# Editing a minibinder against a Klebsiella pneumoniae magnesium transporter

The target, a magnesium transporter from Klebsiella pneumoniae, or possibly one domain of it: SVVAAAQLKQLNEFARKLAHSSRRDKWVEKLFKLTEQEIHFVLQQLTGEQLAELILLLSPPRAGHLLYVMDSNALNLGLAYANPRVVEKALRSLNEDELHGVFNMMNPINAERYRERLRWGE

The starting design, a 64-residue minibinder: VSLDEILGRPYSSAEELRRAAIEELVREGVVSPDDVEEAGFNPDDEDSIDEFLFDAWLRYRRLQ

Backbone model:
Amino acid sequence: SVVAAAQLKQLNEFARKLAHSSRRDKWVEKLFKLTEQEIHFVLQQLTGEQLAELILLLSPPRAGHLLYVMDSNALNLGLAYANPRVVEKALRSLNEDELHGVFNMMNPINAERYRERLRWGE
Amino acid sequence: VSLDEILGRPYSSAEELRRAAIEELVREGVVSPDDVEEAGFNPDDEDSIDEFLFDAWLRYRRLQ
């Protein structure tokens, strides 16, 4: 439909901005104006390195929220490239329920890494 | 014509899309001609124009 075509065009252009714009810091904040489904659609178009950069560009509370709303594939791909100290700060901004949610979506390698770093479950 | 119809059409260049979208935003009352002039779009700063259009699209769809 016309609405779907417009939505696809705008979301694809947004993904290109997140990947390539010199002002990525401005564009990344707009993720939080989208639905979760739209966020998943946009992020699936990014490389792990690009996803890791988005995590770096956001404040720890915003980065934590992004990690919480990402689908499992994007989450694990981004975590594979992200600076562990940056991710740790983001995860520490989350409450217990949010942490359970993020850890449940991590693959075993990422889950073990960050469980150790946070000393979570102790 | 609606903003979604304008945005969904094929264009030969991004500039044509931007111009058509701005015209429709004005026609629909989402922005005023004064808003467009005040923004002062630099044609060499495509990011600024693209950001304006994206933000306007987000507002427009909330009104649907």

The site is mostly helical. Binder helix 1 lies against the target's V2, V3, A6 and Q10. Binder helix 4 crosses the target's aromatic F14 and W27, which are ringed by positive K17, R23, K26, K30 and K33, with acidic E38 toward one end.

All structures and binding outcomes here are computer predictions, not measurements. Each trial makes one edit to the template, meaning the best design so far.

## Along binder helix 4

Q: In which direction, if any, does I49Q move binding?

A: Upward: predicted binding improves, and Q49 enters the template. Neither isoleucine nor glutamine holds a steady contact with the target, so the cause is unclear. Nearby, binder E51 trades its salt bridge with target K26 for one with R23, and binder D47 gains a backbone hydrogen bond to that arginine.

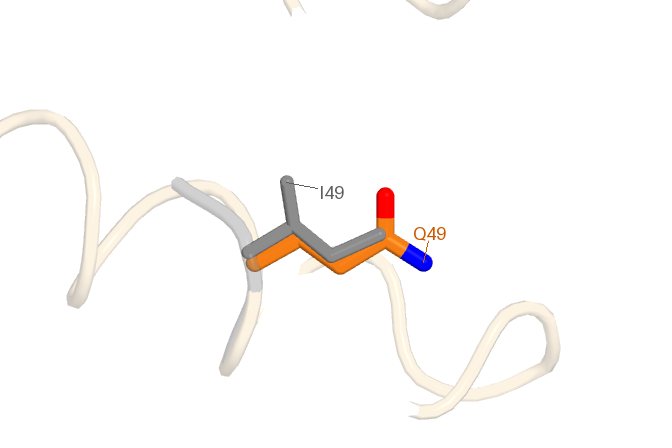
I49Q, with no target residue near enough to draw; close-ups show the old side chain in gray, the new in orange and target residues in blue. Only one of the repeated predictions is pictured each time, with dashes for its possible hydrogen bonds; a bond that most other predictions lack is treated as absent in the text.

Q: Would F54H hurt how the binder sticks to the target?

A: Yes, it is predicted to hurt badly. The phenylalanine rests against the target's F14, W27 and K30, whereas the histidine variant cannot be placed with confidence. A smaller, more polar ring probably suits this greasy patch poorly.

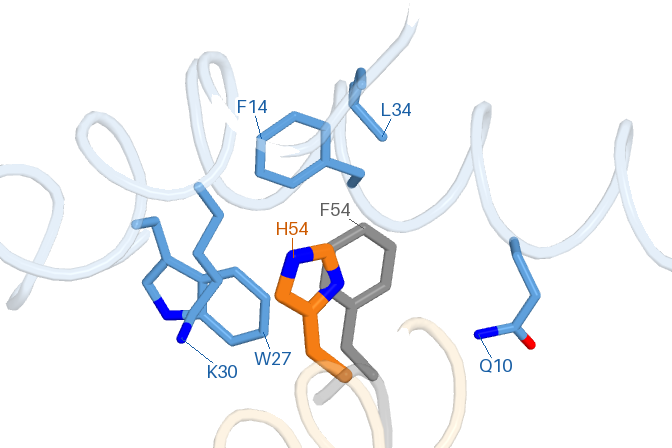
F54H overlaid on the template's pose, with target Q10, F14, W27, K30 and L34.

Q: What does R61Y do to binding?

A: It severely impairs predicted binding. The arginine pairs with target E38, while the uncharged tyrosine leans on target V3 and Q7. Binder R62 takes over the salt bridge, but binder E5 and R9 lose their contacts. The rearrangement appears to be a poor substitute for the original charge pair.

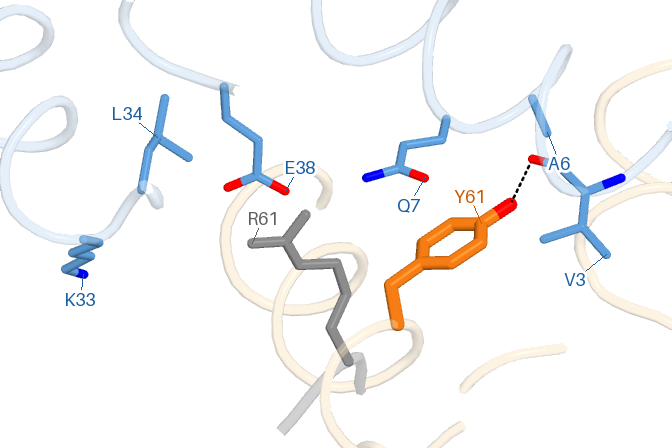
R61Y among target V3, Q7, K33 and E38.

Q: Does binding get worse or better with E51M?

A: Better, by prediction, and M51 joins Q49 in the template. The glutamate forms salt bridges with target R23 and K30 and touches W27. Methionine gives up the bridges and lies against target K26, W27 and K30. Lysines have long hydrocarbon stems, and covering these and the tryptophan ring may be worth more than exposed charge pairs.

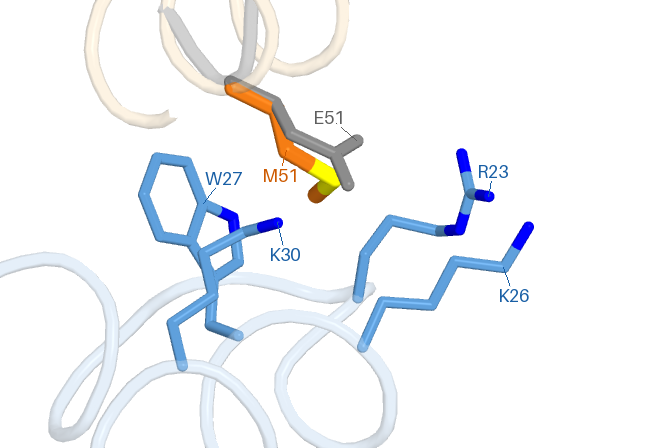
E51M beside target R23, K26, W27 and K30.

Q: Which way, if either, does binding go with S48D?

A: Downward: computed binding deteriorates. The serine only grazes target R23, and the aspartate makes a salt bridge with it, while distant binder D4 loses touch with target V2. The contacts do not readily explain the decline, though another acid might crowd an already negative stretch of the binder.

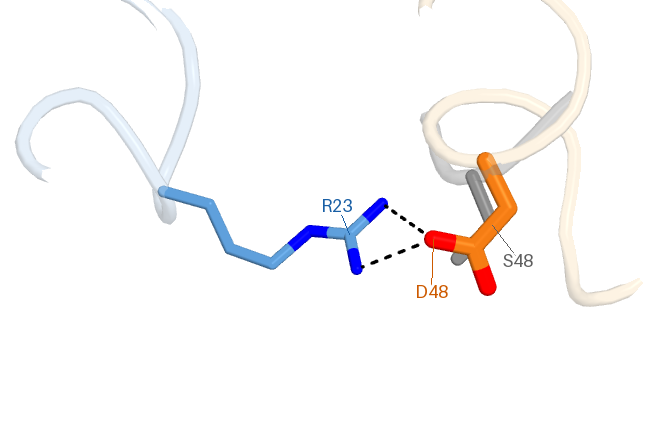
S48D next to target R23.

Q: Would D47E weaken the binder's hold?

A: Yes, it is expected to. Like the aspartate, the glutamate forms a salt bridge with target K17 and hydrogen bonds with S21 and W27, and it also reaches R23. With those partners retained, the loss has no obvious cause. Perhaps the longer side chain meets them with more strain.

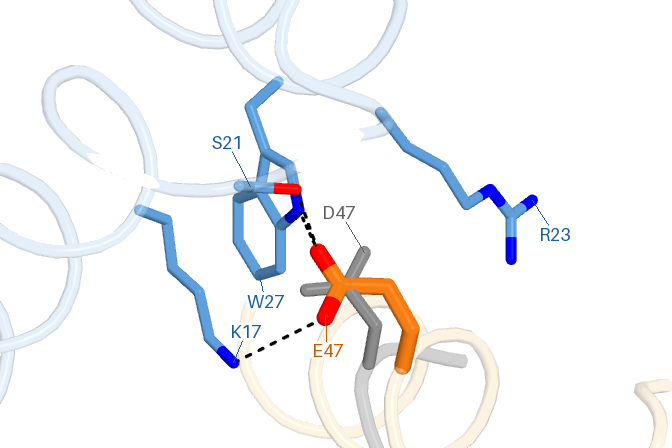
D47E with target K17, S21, R23 and W27.

## Across helices 1 and 4

Q: What effect does D4W have on binding?

A: It impairs binding in the prediction. The aspartate in helix 1 sits against the target's V2, V3 and A6. Tryptophan keeps V3 and A6 but exchanges V2 for Q7. Although the surface is largely nonpolar, a bulky hydrophobic ring seems a poorer match than the small acid.

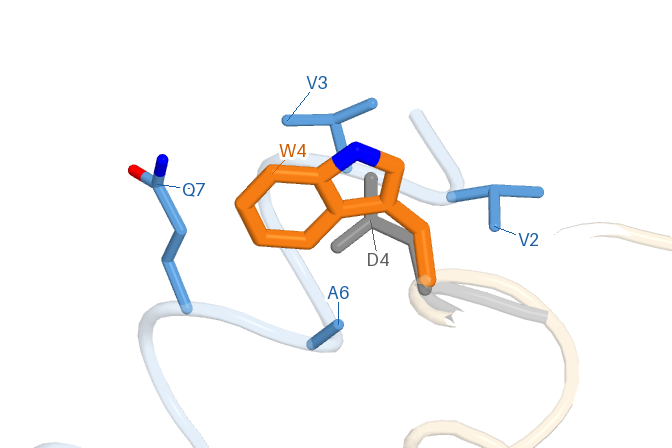
D4W against target V2, V3, A6 and Q7.

Q: Is binding worse or better with F54E?

A: Much worse, most likely. The phenylalanine nestles among target Q10, F14, W27 and K30, and with glutamate no reliable binding position emerges. An acid could in principle pair with K30, but together with the histidine trial, this suggests that the spot needs a large nonpolar side chain.

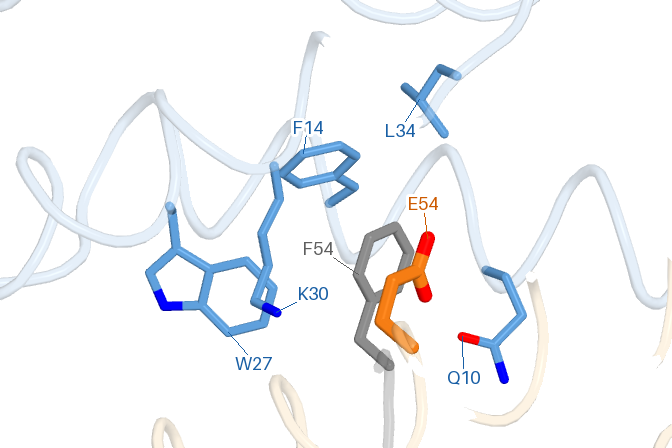
F54E overlaid on the template's pose, with target Q10, F14, W27, K30 and L34.

Q: In which direction, if any, does R61A shift binding?

A: Steeply downward, as modelled. The arginine's salt bridge to target E38 goes, and alanine makes no lasting contact. Binder R62 again steps in, and binder D55 pairs with target K33, without rescuing the result. Since both large and small uncharged replacements fare badly, a long positive side chain at 61 probably matters.

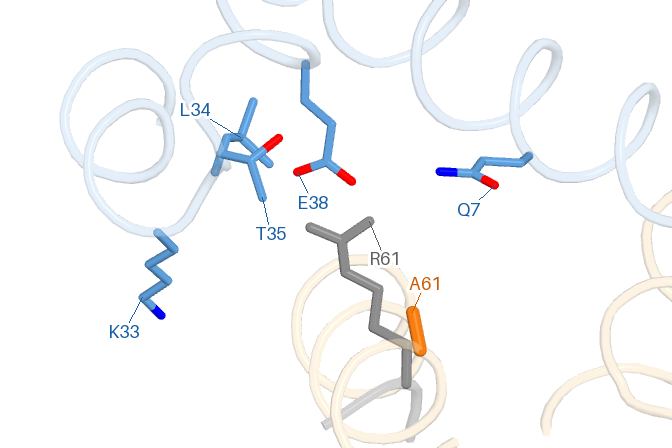
R61A near target Q7, K33, L34 and E38.

Q: Would D47R hurt the binder's grip on the target?

A: Yes, the predicted harm is large. The aspartate's links to target K17, S21 and W27 give way to a hydrogen bond with S22, and the binder shifts position. Placing a positive charge near target K17 and R23 plausibly turns attraction into repulsion.

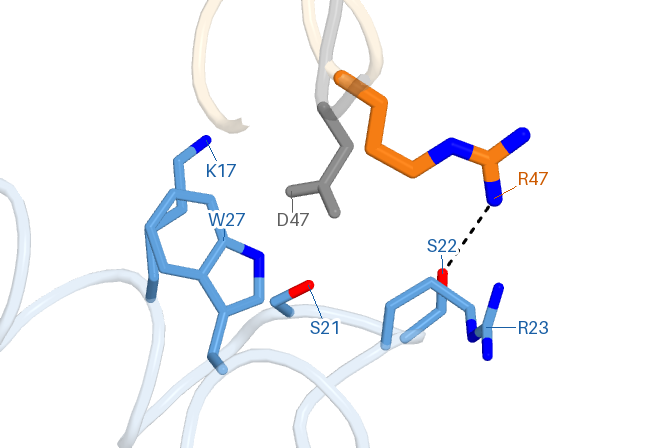
D47R with target K17, S21, S22, R23 and W27.

Q: How does G8V affect binding?

A: It enhances predicted binding, so the template now carries V8 with Q49 and M51. Glycine has no side chain and no stable contact here, whereas valine settles against target A5 and A6. It likely fills unused space over these small nonpolar residues. Binder M51 also picks up contact with target R23.

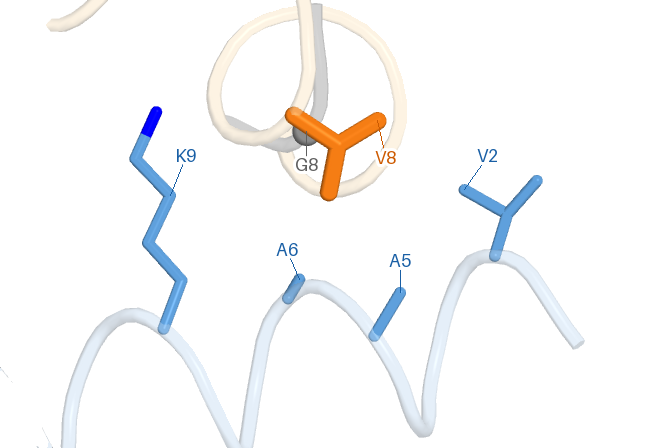
G8V facing target V2, A5, A6 and K9.

## The loop and first turn of helix 4

Q: Does F41Y make binding worse or better?

A: Most likely neither, and the template keeps F41. This loop position has no consistent contact with the target as either phenylalanine or tyrosine, so the added hydroxyl finds no partner there. A new touch between binder D47 and target R23 makes no evident difference.

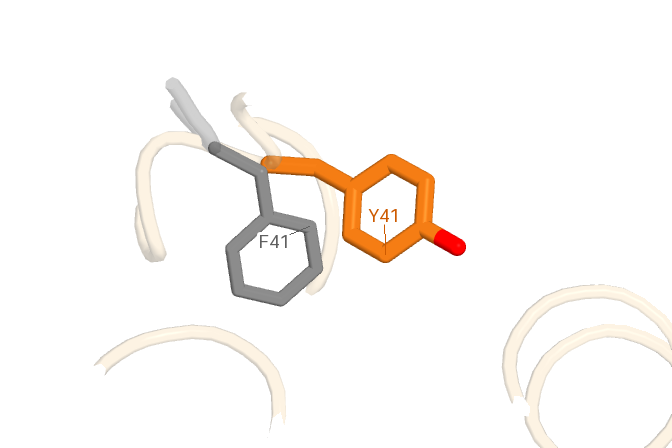
F41Y, with no target residue close enough to show.

Q: Which way, if either, does S48G move binding?

A: Neither way: the prediction stays about level, and S48 remains. Serine and glycine both merely brush target R23. The serine hydroxyl therefore seems to contribute little, even though aspartate here fares worse.

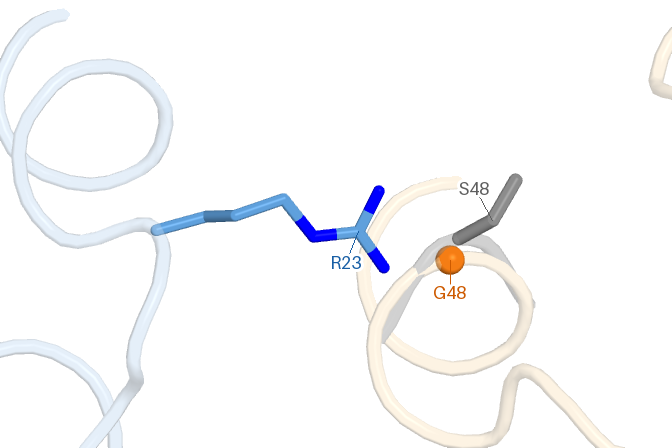
S48G beside target R23.

Q: Would E46P loosen the binder's hold?

A: No, it likely has no real effect, and it is not carried forward. Neither residue engages the target steadily. Proline disrupts the middle of a helix but is often tolerated in the first turn, which may be why it costs so little here.

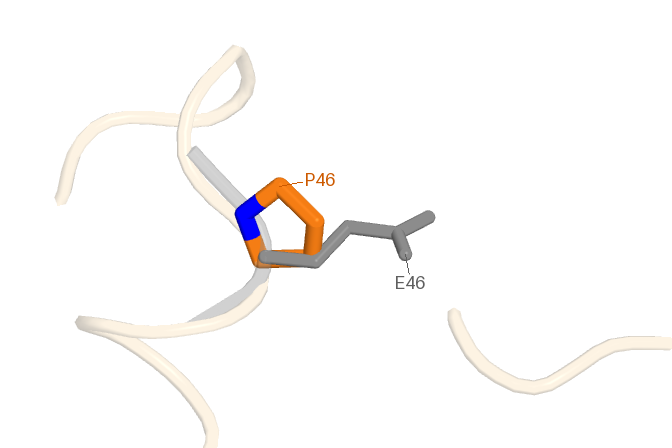
E46P, with no target residue within drawing range.

## The target-facing sides of both helices

Q: What does D4L do to binding?

A: It greatly impairs computed binding. Leucine keeps the aspartate's contacts with target V2 and V3 but loses A6, and binder L7 comes away from target Q10. As with tryptophan, a larger hydrophobic residue may unsettle how helix 1 sits. Aspartate also tends to stabilize the start of a helix.

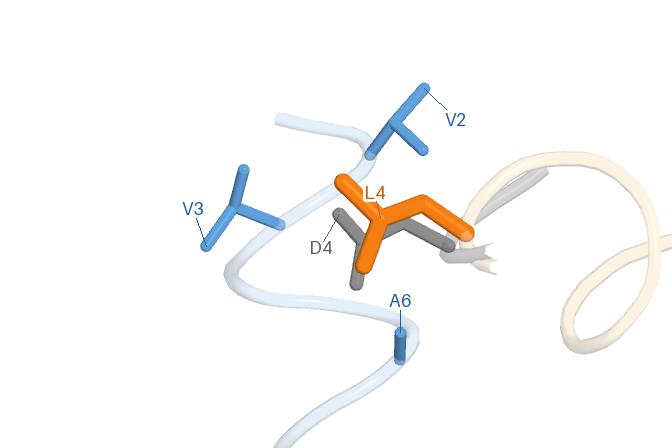
D4L against target V2, V3 and A6.

Q: Is binding worse or better with L58I?

A: Most likely neither, so L58 stays. The leucine rests on target K33, while isoleucine only skims K33 and L34. This contact appears forgiving of a change in shape, at least between similar nonpolar residues.

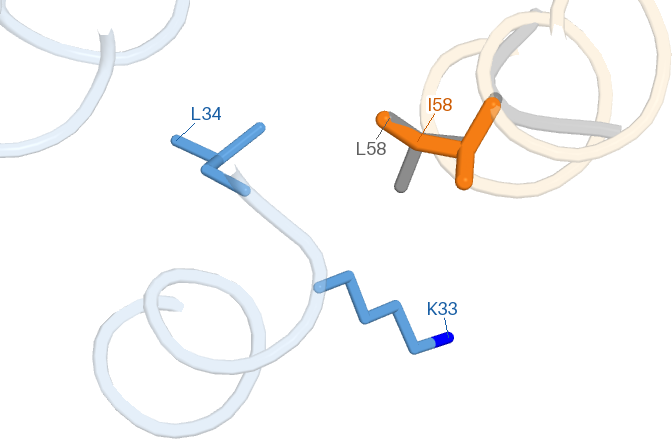
L58I near target K33 and L34.

Q: In which direction, if any, does L7V take binding?

A: Sharply downward in the prediction. The leucine lies against target A6 and Q10, and there is a backbone hydrogen bond to K9. The valine variant yields no trustworthy placement. Being shorter and branched close to the backbone, valine may fail to reach the surface or may distort the helix end.

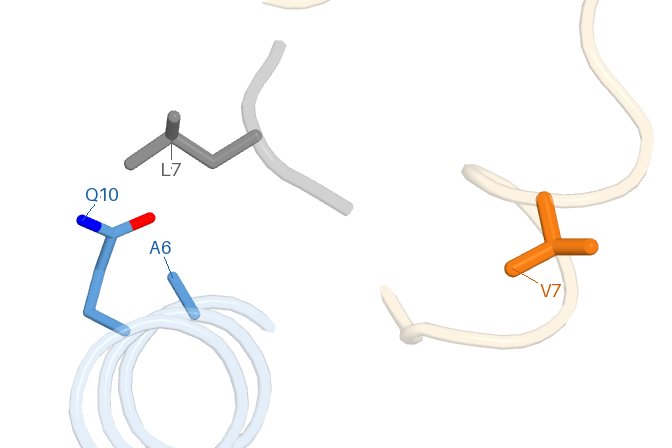
L7V overlaid on the template's pose, with target A6 and Q10.

Q: Would D50F hurt how well the binder sticks?

A: Yes, it is predicted to hurt. The aspartate touches target K17 and W27 and forms a salt bridge with the lysine. Phenylalanine touches both, plus target E13, but cannot pair with the charge, and binder M51 loses target R23. The added surface apparently does not repay these losses.

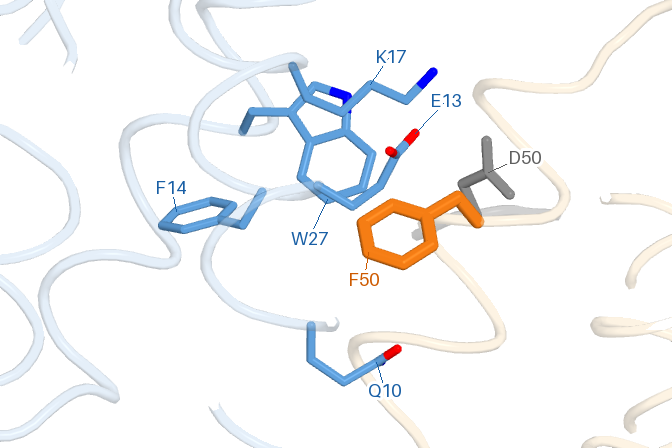
D50F among target Q10, E13, F14, K17 and W27.

Q: What effect does D47M have on binding?

A: It impairs modelled binding. Methionine only leans on target R23, giving up the aspartate's salt bridge to K17 and hydrogen bonds to S21 and W27. Binder D45 and M51 also lose R23. With glutamate and arginine faring worse too, this polar niche seems to need both negative charge and short reach.

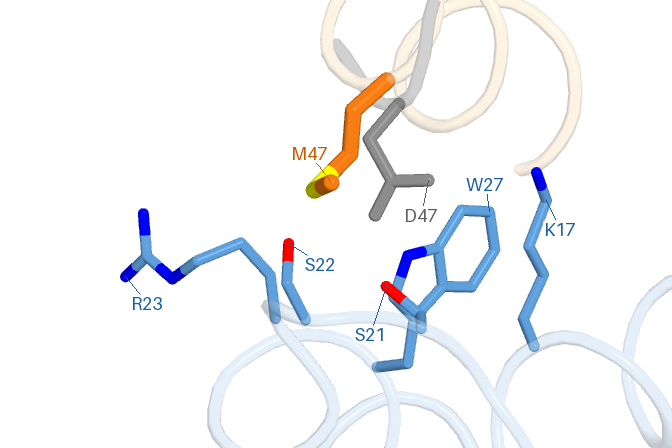
D47M with target K17, S21, S22, R23 and W27.

## What the target wants from a binder

The best design overall carries G8V/I49Q/E51M. It is predicted to bind far better than the start, with a confidently modelled interface.

Its sequence: VSLDEILVRPYSSAEELRRAAIEELVREGVVSPDDVEEAGFNPDDEDSQDMFLFDAWLRYRRLQ

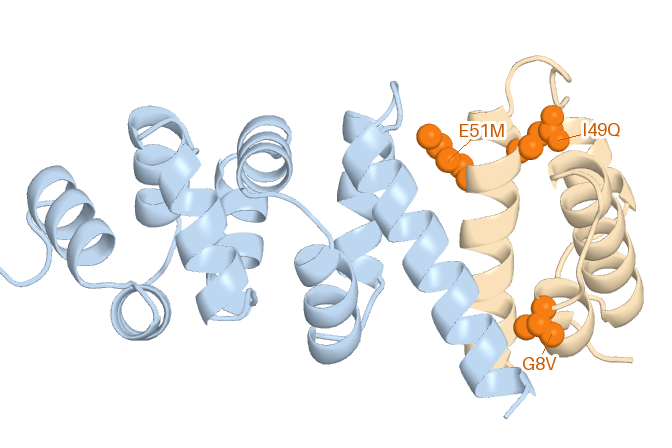
The final complex, with the target in pale blue, the binder in pale orange and side chains that differ from the start as orange spheres.

The predictions favor a nonpolar center on helix 4, with binder F54 against target F14 and W27, and M51 across W27 and the neighboring lysines. Around it they favor specific charges: binder D47 at target K17, S21 and W27, binder D50 at K17, and binder R61 opposite target E38.

On helix 1, they favor aspartate at 4, leucine at 7 and valine at 8, covering the target's first residues. Glutamine is preferred to isoleucine at 49 for reasons the contacts leave open. Binder positions 41, 46 and 58 tolerate the replacements tried, and 48 tolerates glycine.

They disfavor polar residues at 54, a shorter residue at 7, large hydrophobic ones at 4 or 50, losing the charge at 61, and lengthening, neutralizing or reversing the acid at 47. Charge matching alone is a poor guide on this positive surface: predicted binding falls with a new salt bridge at 48 and rises when methionine replaces the acid at 51.